Fitting a Minibinder to a Tail Assembly Chaperone

A tyrosine juts from a helix of the target, a tail assembly chaperone, offering its ring to nonpolar side chains of a 75-residue helical minibinder. Around it lies a helical surface that mixes hydrophobic patches with charged and polar groups. All structures and changes in binding described here are computed, not measured.

Target sequence: MKLTDFYFADRHAAGSKMPILLPNGDDSGEWLQVMGPDCDASIAAGRAYTAAYRAAQDELAPLEAKCEEKKDFTEYNEQINYRAEELNKQLAVEIVIGWSFDDEFSKDALRELLDQYRGLAQAIGKHHTESRKALSSK

Starting binder sequence: MSEKMRELMGLVDEIDADIRNGRVTEATYENVAEAAKLLYQVGGELTSEDRRRAYDVVLEVDPFALIAVVYDRSQ

Co-folded model of the target and the binder:
Amino acid sequence: MKLTDFYFADRHAAGSKMPILLPNGDDSGEWLQVMGPDCDASIAAGRAYTAAYRAAQDELAPLEAKCEEKKDFTEYNEQINYRAEELNKQLAVEIVIGWSFDDEFSKDALRELLDQYRGLAQAIGKHHTESRKALSSK
Amino acid sequence: MSEKMRELMGLVDEIDADIRNGRVTEATYENVAEAAKLLYQVGGELTSEDRRRAYDVVLEVDPFALIAVVYDRSQ
């Protein structure tokens, strides 16, 4: 084996193709290029998510205190969950570096796709995690 | 509390111990993935304190576990 065969961070940064499935499960023929977990960009994206989530908790702390007073957390849970859904899409956007569409790739265009196609952000996250083995082997 | 809530809080305790002991391993990541699934299923039934504890350990180890969880539209 060559020294460069052990450059796993570079492989994770380059990522792998995730097939985009139609809602019925059929292969669309299109793909996203998704980074693997073991590169600096993925780690940085995860840290940014954690910081943003904790900031959202801090912003909603007055609402949480109001809900505590009423002994009813429905409104707090709705608000924090809404913020988490938005953060999940942004985290997914941060780990995609290209696609097969003829349109020029951009993170803004991808964000619009994630807003339109429910479940695609979760598929991206699943592919990211599951790609570790393949990107870390011969 | 429900069986799933007990299972979740048991995982949270185990993950927290792994963090405290500096022993975050592949087994820890597997536990985080399972905790994220249970949070998605029963997180709304937890107290605010327990939910914050659960999210805190997941966020510390692997926030990507939170987006990898399959959203079940039939739930």

That tyrosine, target Y49, meets binder L59, P63 and L66. The binder's third helix runs past target T50, Y53 and E64, while its fourth lies against target L91, I95 and H128. Each mutant is made from, and compared with, the current lead, the best design so far.

The first mutant is Y29R+G44D, both in helix 2. Binder Y29 has no stable contact with the target, and G44 only grazes target N77. Per the model, the pair probably boosts affinity. D44 now hydrogen-bonds to target N77, and R29 rests against target R132 despite their like charges. The new hydrogen bond is a plausible source of the gain, but neither substitution is tested alone. Both are carried forward.

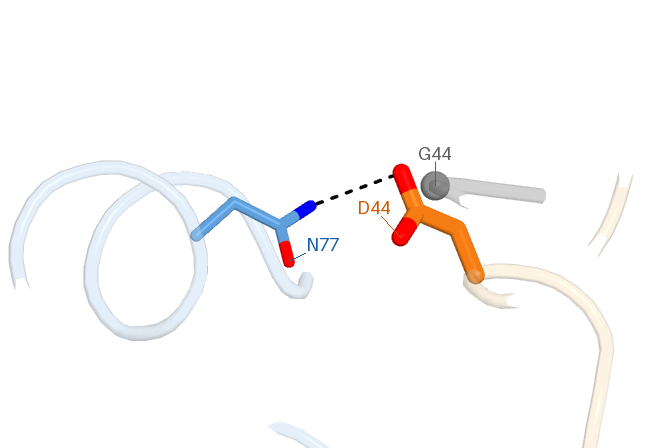
G44D beside target N77, with the old side chain in gray, the new one in orange and target residues in blue. In every panel, a dashed line is a polar contact in that particular model; the text follows the consensus of the predictions, so the two can differ.

In D56W+L59I, binder D56 starts with a salt bridge to target R54, and L59 lies against target Y49, T50 and Y53. With these substitutions, the predicted interaction is severely undermined. W56 leans on target R54 but cannot pair with its charge, and I59 no longer reaches target Y49. Either the lost charge or isoleucine's branching near the backbone could be responsible. The current lead stands.

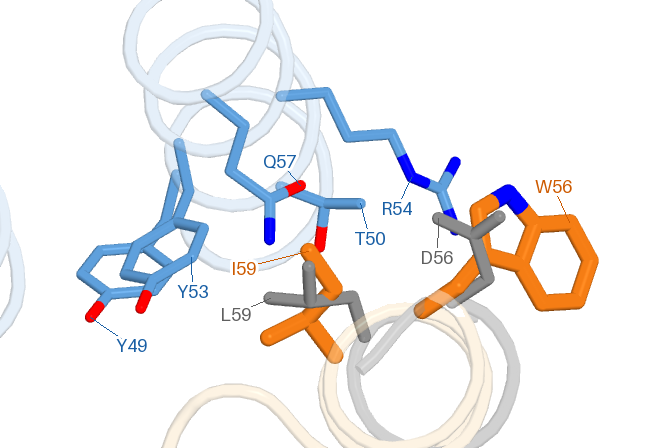
L59I and D56W with target Y49, T50, Y53, R54 and Q57.

V70R replaces a helix 4 valine that just brushes target Q122. This variant is predicted to keep about the same affinity and is not adopted. The arginine does lie against target Q122, but ordering such a flexible side chain may cost as much as the contact returns.

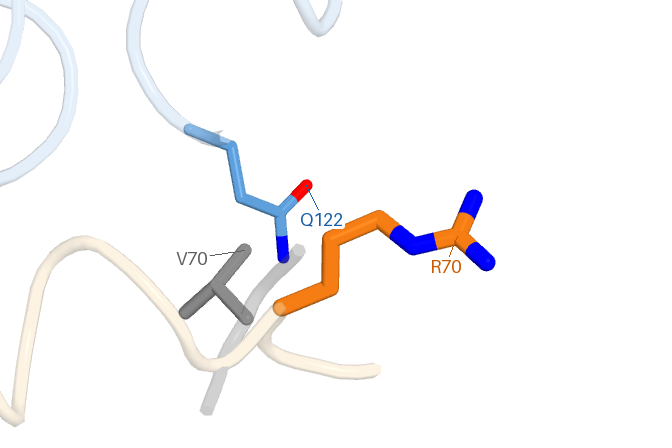
V70R beside target Q122.

F64Y+R73A also alters helix 4, where binder F64 sits against target L91, I95 and H128, and R73 has no lasting partner. The computed verdict is an improvement. Y64 retains target L91 and H128 while trading I95 for T129. Nearby, binder D62 gains a hydrogen bond to target T129 and binder A68 meets target K126, although binder L59 and P63 lose some packing. A hydroxylated ring may suit this partly polar patch, though R73A could also contribute. Both join the current lead.

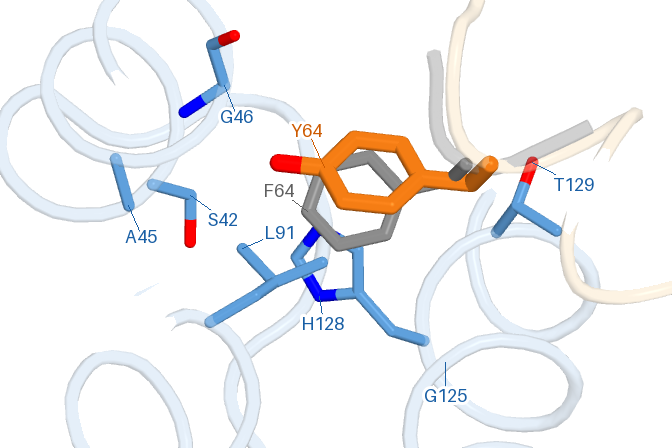
F64Y among target S42, G46, L91, H128 and T129.

R29K+E60R changes the binder arginine beside target R132 and a helix 3 glutamate that forms a salt bridge with target R54. The mutant is expected to bind far less tightly than the current lead and is dropped. No reliable bound arrangement emerges, so its contacts cannot be read. A reasonable suspicion is that E60R turns attraction to target R54 into repulsion, since R29K preserves charge.

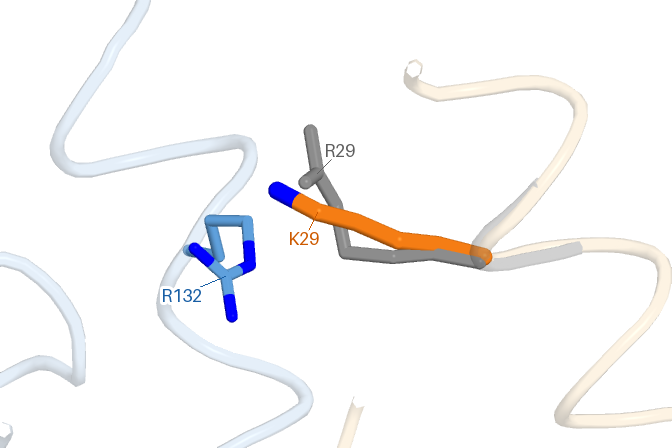
R29K near target R132, with the mutant laid onto the earlier design's pose.

S48V removes a helix 3 serine that touches target E64 and hydrogen-bonds to target E68 through both side chain and backbone. According to the model, it probably leaves affinity about unchanged. Valine keeps the backbone bond and the contact with target E64, and adds packing against target E68 and F73. That nonpolar contact seems to offset the lost hydroxyl bond. The current lead stays as it is.

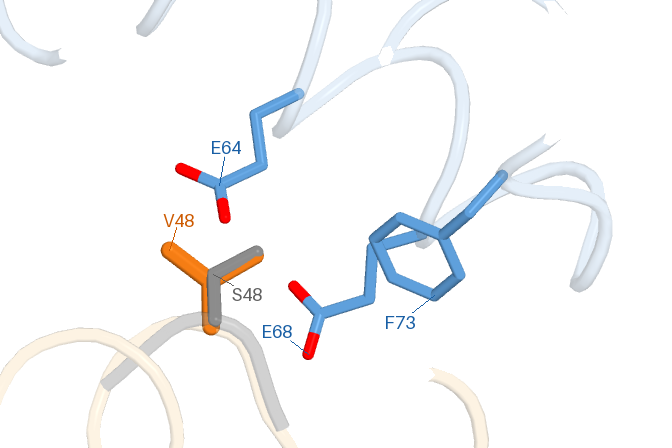
S48V with target E64, E68 and F73.

V32A trims a helix 2 valine that has no persistent contact with the target. Because of this substitution, the modelled interaction is weakened, and valine stays. Alanine likewise stays clear of the target, and binder P63 even regains target G46, so the contacts do not explain the loss. The valine may support the binder's own fold.

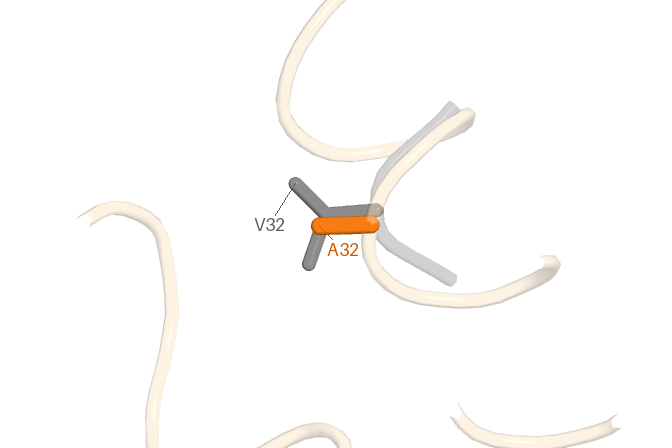
V32A, with no target residue close enough to be drawn.

In E60D+P63W, binder E60 begins paired with target R54, and P63, early in helix 4, rests on target Y49. The variant suffers a large loss of predicted affinity and is set aside. D60 keeps the salt bridge, and W63 spreads over target G46, Y49, L91 and H128. However, binder Y55 leaves target Y53, and binder D56 and L59 lose their backbone hydrogen bonds to target R54 and T50. The bulky indole may pry helix 3 away, although the shorter acid could also pull it out of place.

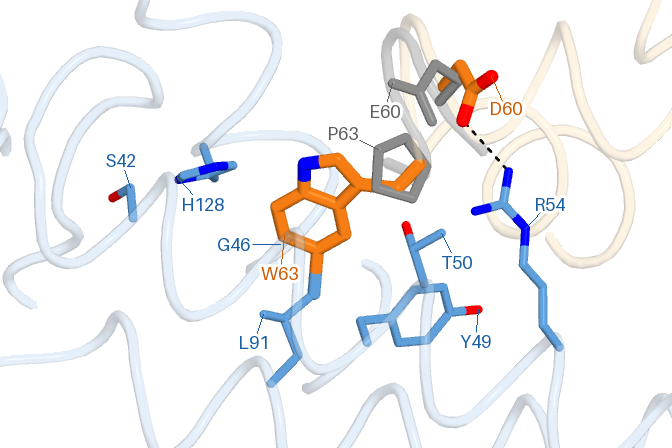
P63W and E60D with target G46, Y49, T50, R54, L91 and H128.

L59F enlarges the binder leucine that now touches target Y53 and makes a backbone hydrogen bond to target T50. The prediction amounts to a major setback, so leucine remains. F59 contacts target T50 and Y53, but the backbone bond is gone. Binder D56 loses its backbone bond to target R54, binder E60 loses its salt bridge, and binder P63 leaves target Y49. The rigid ring appears too large to let its neighbors settle.

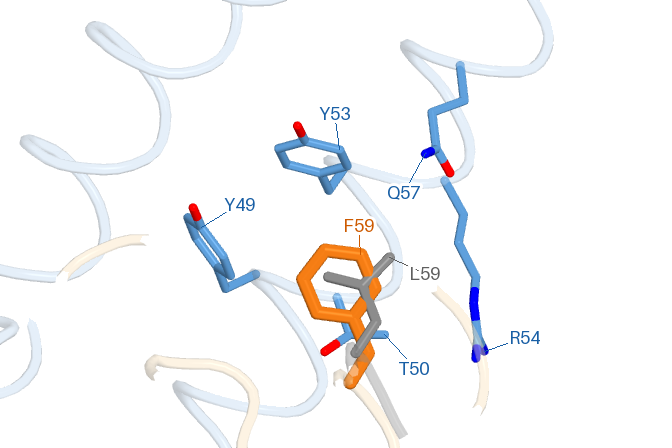
L59F with target Y49, T50, Y53, R54 and Q57.

S48V+V70S revisits the binder serine bonded to target E68 and the valine at the fringe of target Q122. This mutant is predicted to bind more tightly than the current lead. V48 again lies against target E64, E68 and F73, while S70 only skims target Q122. Since S48V alone is neutral in the same background, the gain points to V70S, by itself or in combination. A small polar residue may suit this edge, though its contacts show no clear cause. Both substitutions are kept.

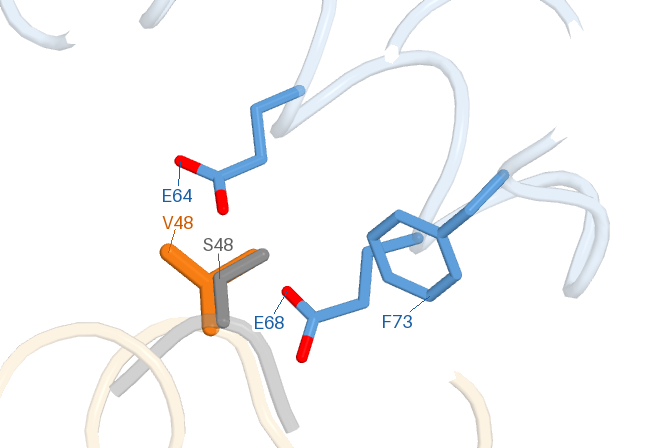
S48V against target E64, E68 and F73.

L46M+A68L changes a binder loop leucine that grazes target F73 and a helix 4 alanine that touches target K126. Per the model, the pair probably lowers affinity, and neither is retained. M46 remains marginal, and L68 holds no steady contact. The hydrogen bonds from binder D44 to target N77 and binder D62 to target T129 disappear, and D44 instead bonds to the backbone of target F73, near the like charge of target D72. One or both side chains may nudge the binder out of position.

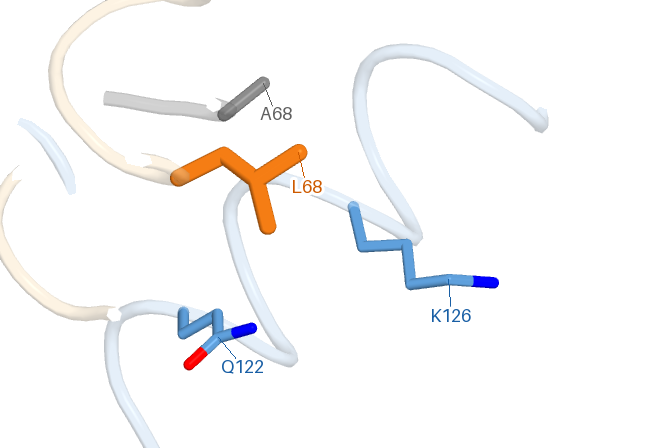
A68L near target Q122 and K126.

In L59A+D72E, binder L59 starts against target Y53 and R54 with its backbone bond to target T50, and binder D72 forms a salt bridge with target K126. Owing to these substitutions, the computed interaction is greatly weakened, and the mutant is discarded. A59 scarcely reaches target T50, and E72 makes only glancing contact with target K126. Alanine probably leaves a gap, while the longer acid may misplace its charge.

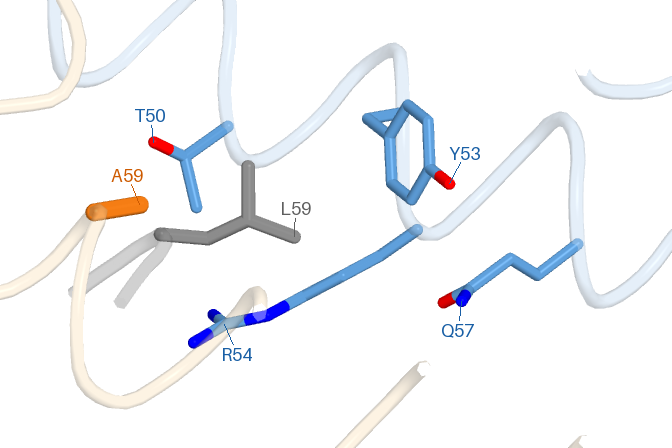
L59A with target T50, Y53, R54 and Q57.

A65S adds a hydroxyl to a helix 4 residue with no regular partner on the target. The variant gains predicted affinity and becomes the current lead. S65 has no such partner either, but binder L59 regains packing on target T50 and binder P63 on target G46. Meanwhile binder D62 and Y64 let go of target T129, and Y64 loses a hydrogen bond to the backbone of target G46. The benefit seems indirect, perhaps a small change in how helix 4 sits.

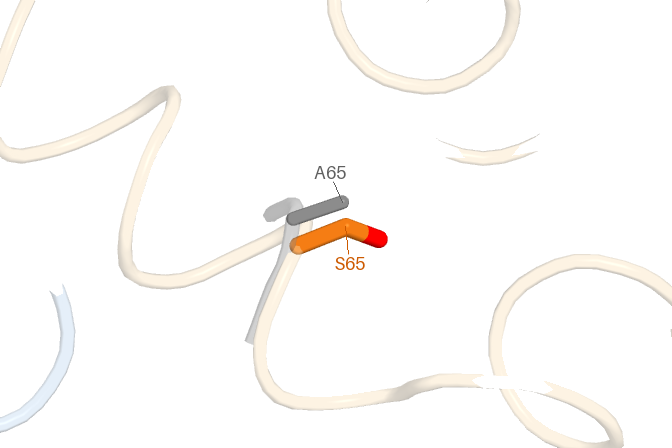
A65S, with no target residue near enough to be shown.

R52K+Y55F makes two conservative changes in helix 3. Binder R52 hydrogen-bonds to target Q57 and pairs with target D58, while binder Y55 lies against target Y53. In sum, the model reports a large setback, and the current lead is unchanged. K52 turns to target E64, and F55 still meets target Y53. Farther off, binder D44 loses its bond to target N77 and binder V48 parts from target E68. Lysine may be unable to reproduce arginine's broad bonding pattern, but the missing tyrosine hydroxyl could matter too.

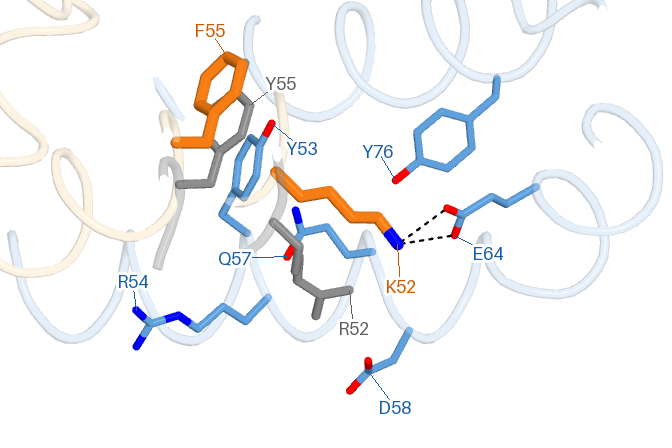
R52K and Y55F with target Y53, Q57, D58, E64 and Y76.

In D44F+Y71E, binder D44 begins touching target F73 and bonded to target N77, and binder Y71 covers target Q122, A123 and K126. The mutant is expected to bind much less tightly than the current lead and is not kept. F44 touches target N77 without a hydrogen bond, E71 finds no stable partner, and binder I67 and S70 lose contacts with target Q122. Removing a polar anchor and a broad aromatic surface together probably loosens separate parts of the interface.

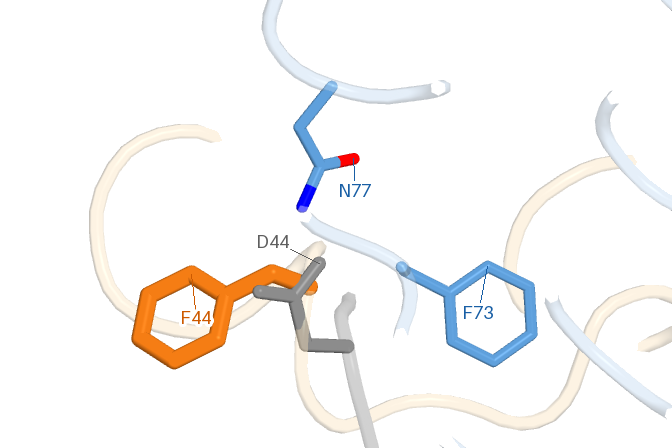
D44F beside target F73 and N77.

D44Y+Y64N replaces that same aspartate, bonded to target N77, along with binder Y64, which now nestles against target G46, L91 and H128 and hydrogen-bonds to the backbone of target S42. By the model's estimate, the pair probably lowers affinity sharply, so both residues stay as they are. The mutant cannot be placed on the target with confidence. Asparagine may be too small to fill the ring's space, though the change at position 44 may share the blame.

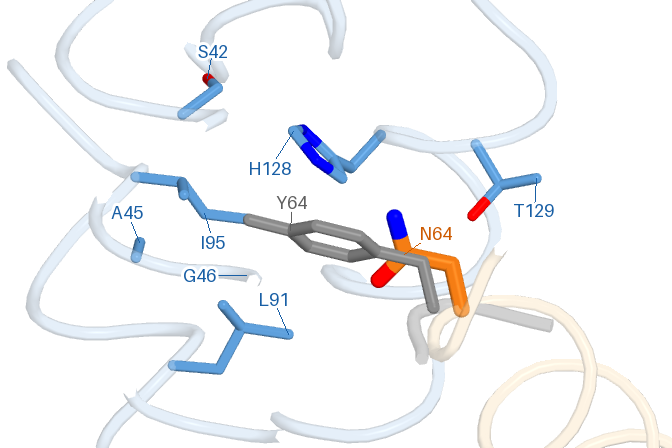
Y64N with target S42, G46, L91, I95, H128 and T129.

I67N+Y71E alters binder I67, which sits among target Y49, N88, L91, Q122 and G125, and binder Y71, which lies over target Q122, A123 and K126. With this pair, the predicted interaction is heavily undermined, and the mutant is rejected. N67 hydrogen-bonds to target N88 but gives up target Y49, L91 and G125, while E71 touches only target Q122. The salt bridge from binder D72 to target K126 also breaks. A new polar bond apparently cannot repay so much lost nonpolar packing.

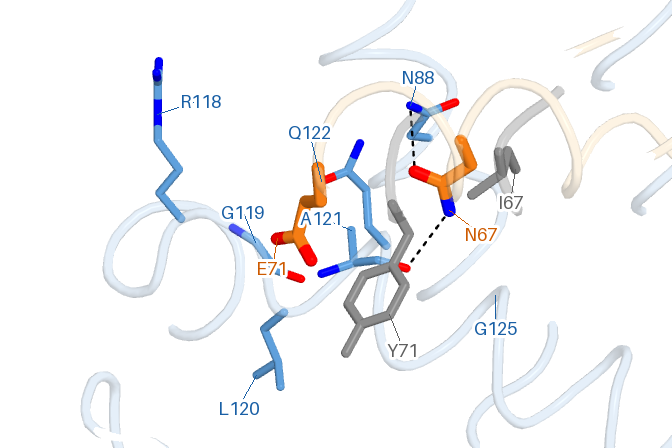
I67N and Y71E with target N88, R118, A121, Q122 and G125.

The best design overall is therefore Y29R+G44D+S48V+F64Y+A65S+V70S+R73A. It is predicted to bind far better than the starting design, and its interface is modelled with confidence.

Final binder sequence: MSEKMRELMGLVDEIDADIRNGRVTEATRENVAEAAKLLYQVGDELTVEDRRRAYDVVLEVDPYSLIAVSYDASQ

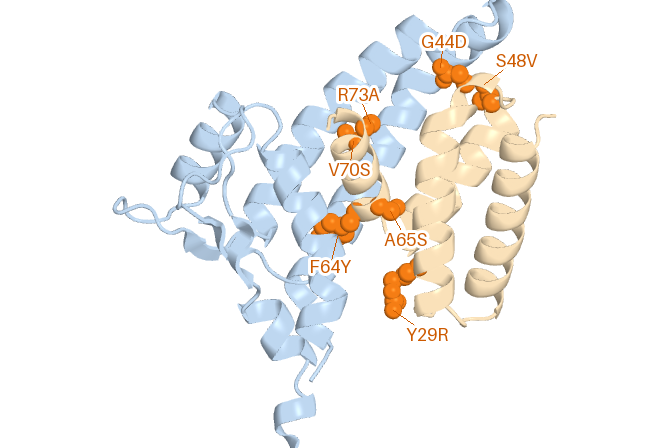
The whole final complex, with the target in pale blue, the binder in pale orange and side chains that differ from the start as orange spheres.

Against this target, the predictions favor a closely fitted nonpolar center. Binder position 59 wants leucine against target T50, Y53 and R54: phenylalanine fares badly alone, as do isoleucine and alanine in pairs. On helix 4, the favored arrangement is compact P63 on target Y49, aromatic Y64 against target L91 and H128, hydrophobic I67 between target Y49 and L91, and aromatic Y71 over target Q122 and K126.

Around that center, the predictions favor matched polar partners: acidic binder residues at 56 and 60 for target R54, arginine at 52 for target Q57 and D58, aspartate at 44 for target N77, and aspartate at 72 for target K126. Serine suits binder positions 65 and 70, position 48 accepts serine or valine, and valine at 32 is worth keeping although it lies off the interface. Many of these preferences rest on paired substitutions and remain inferences. The changes to avoid are those that crowd or hollow out the center, replace its hydrophobic packing with small polar or charged groups, or remove the negative charge facing target R54.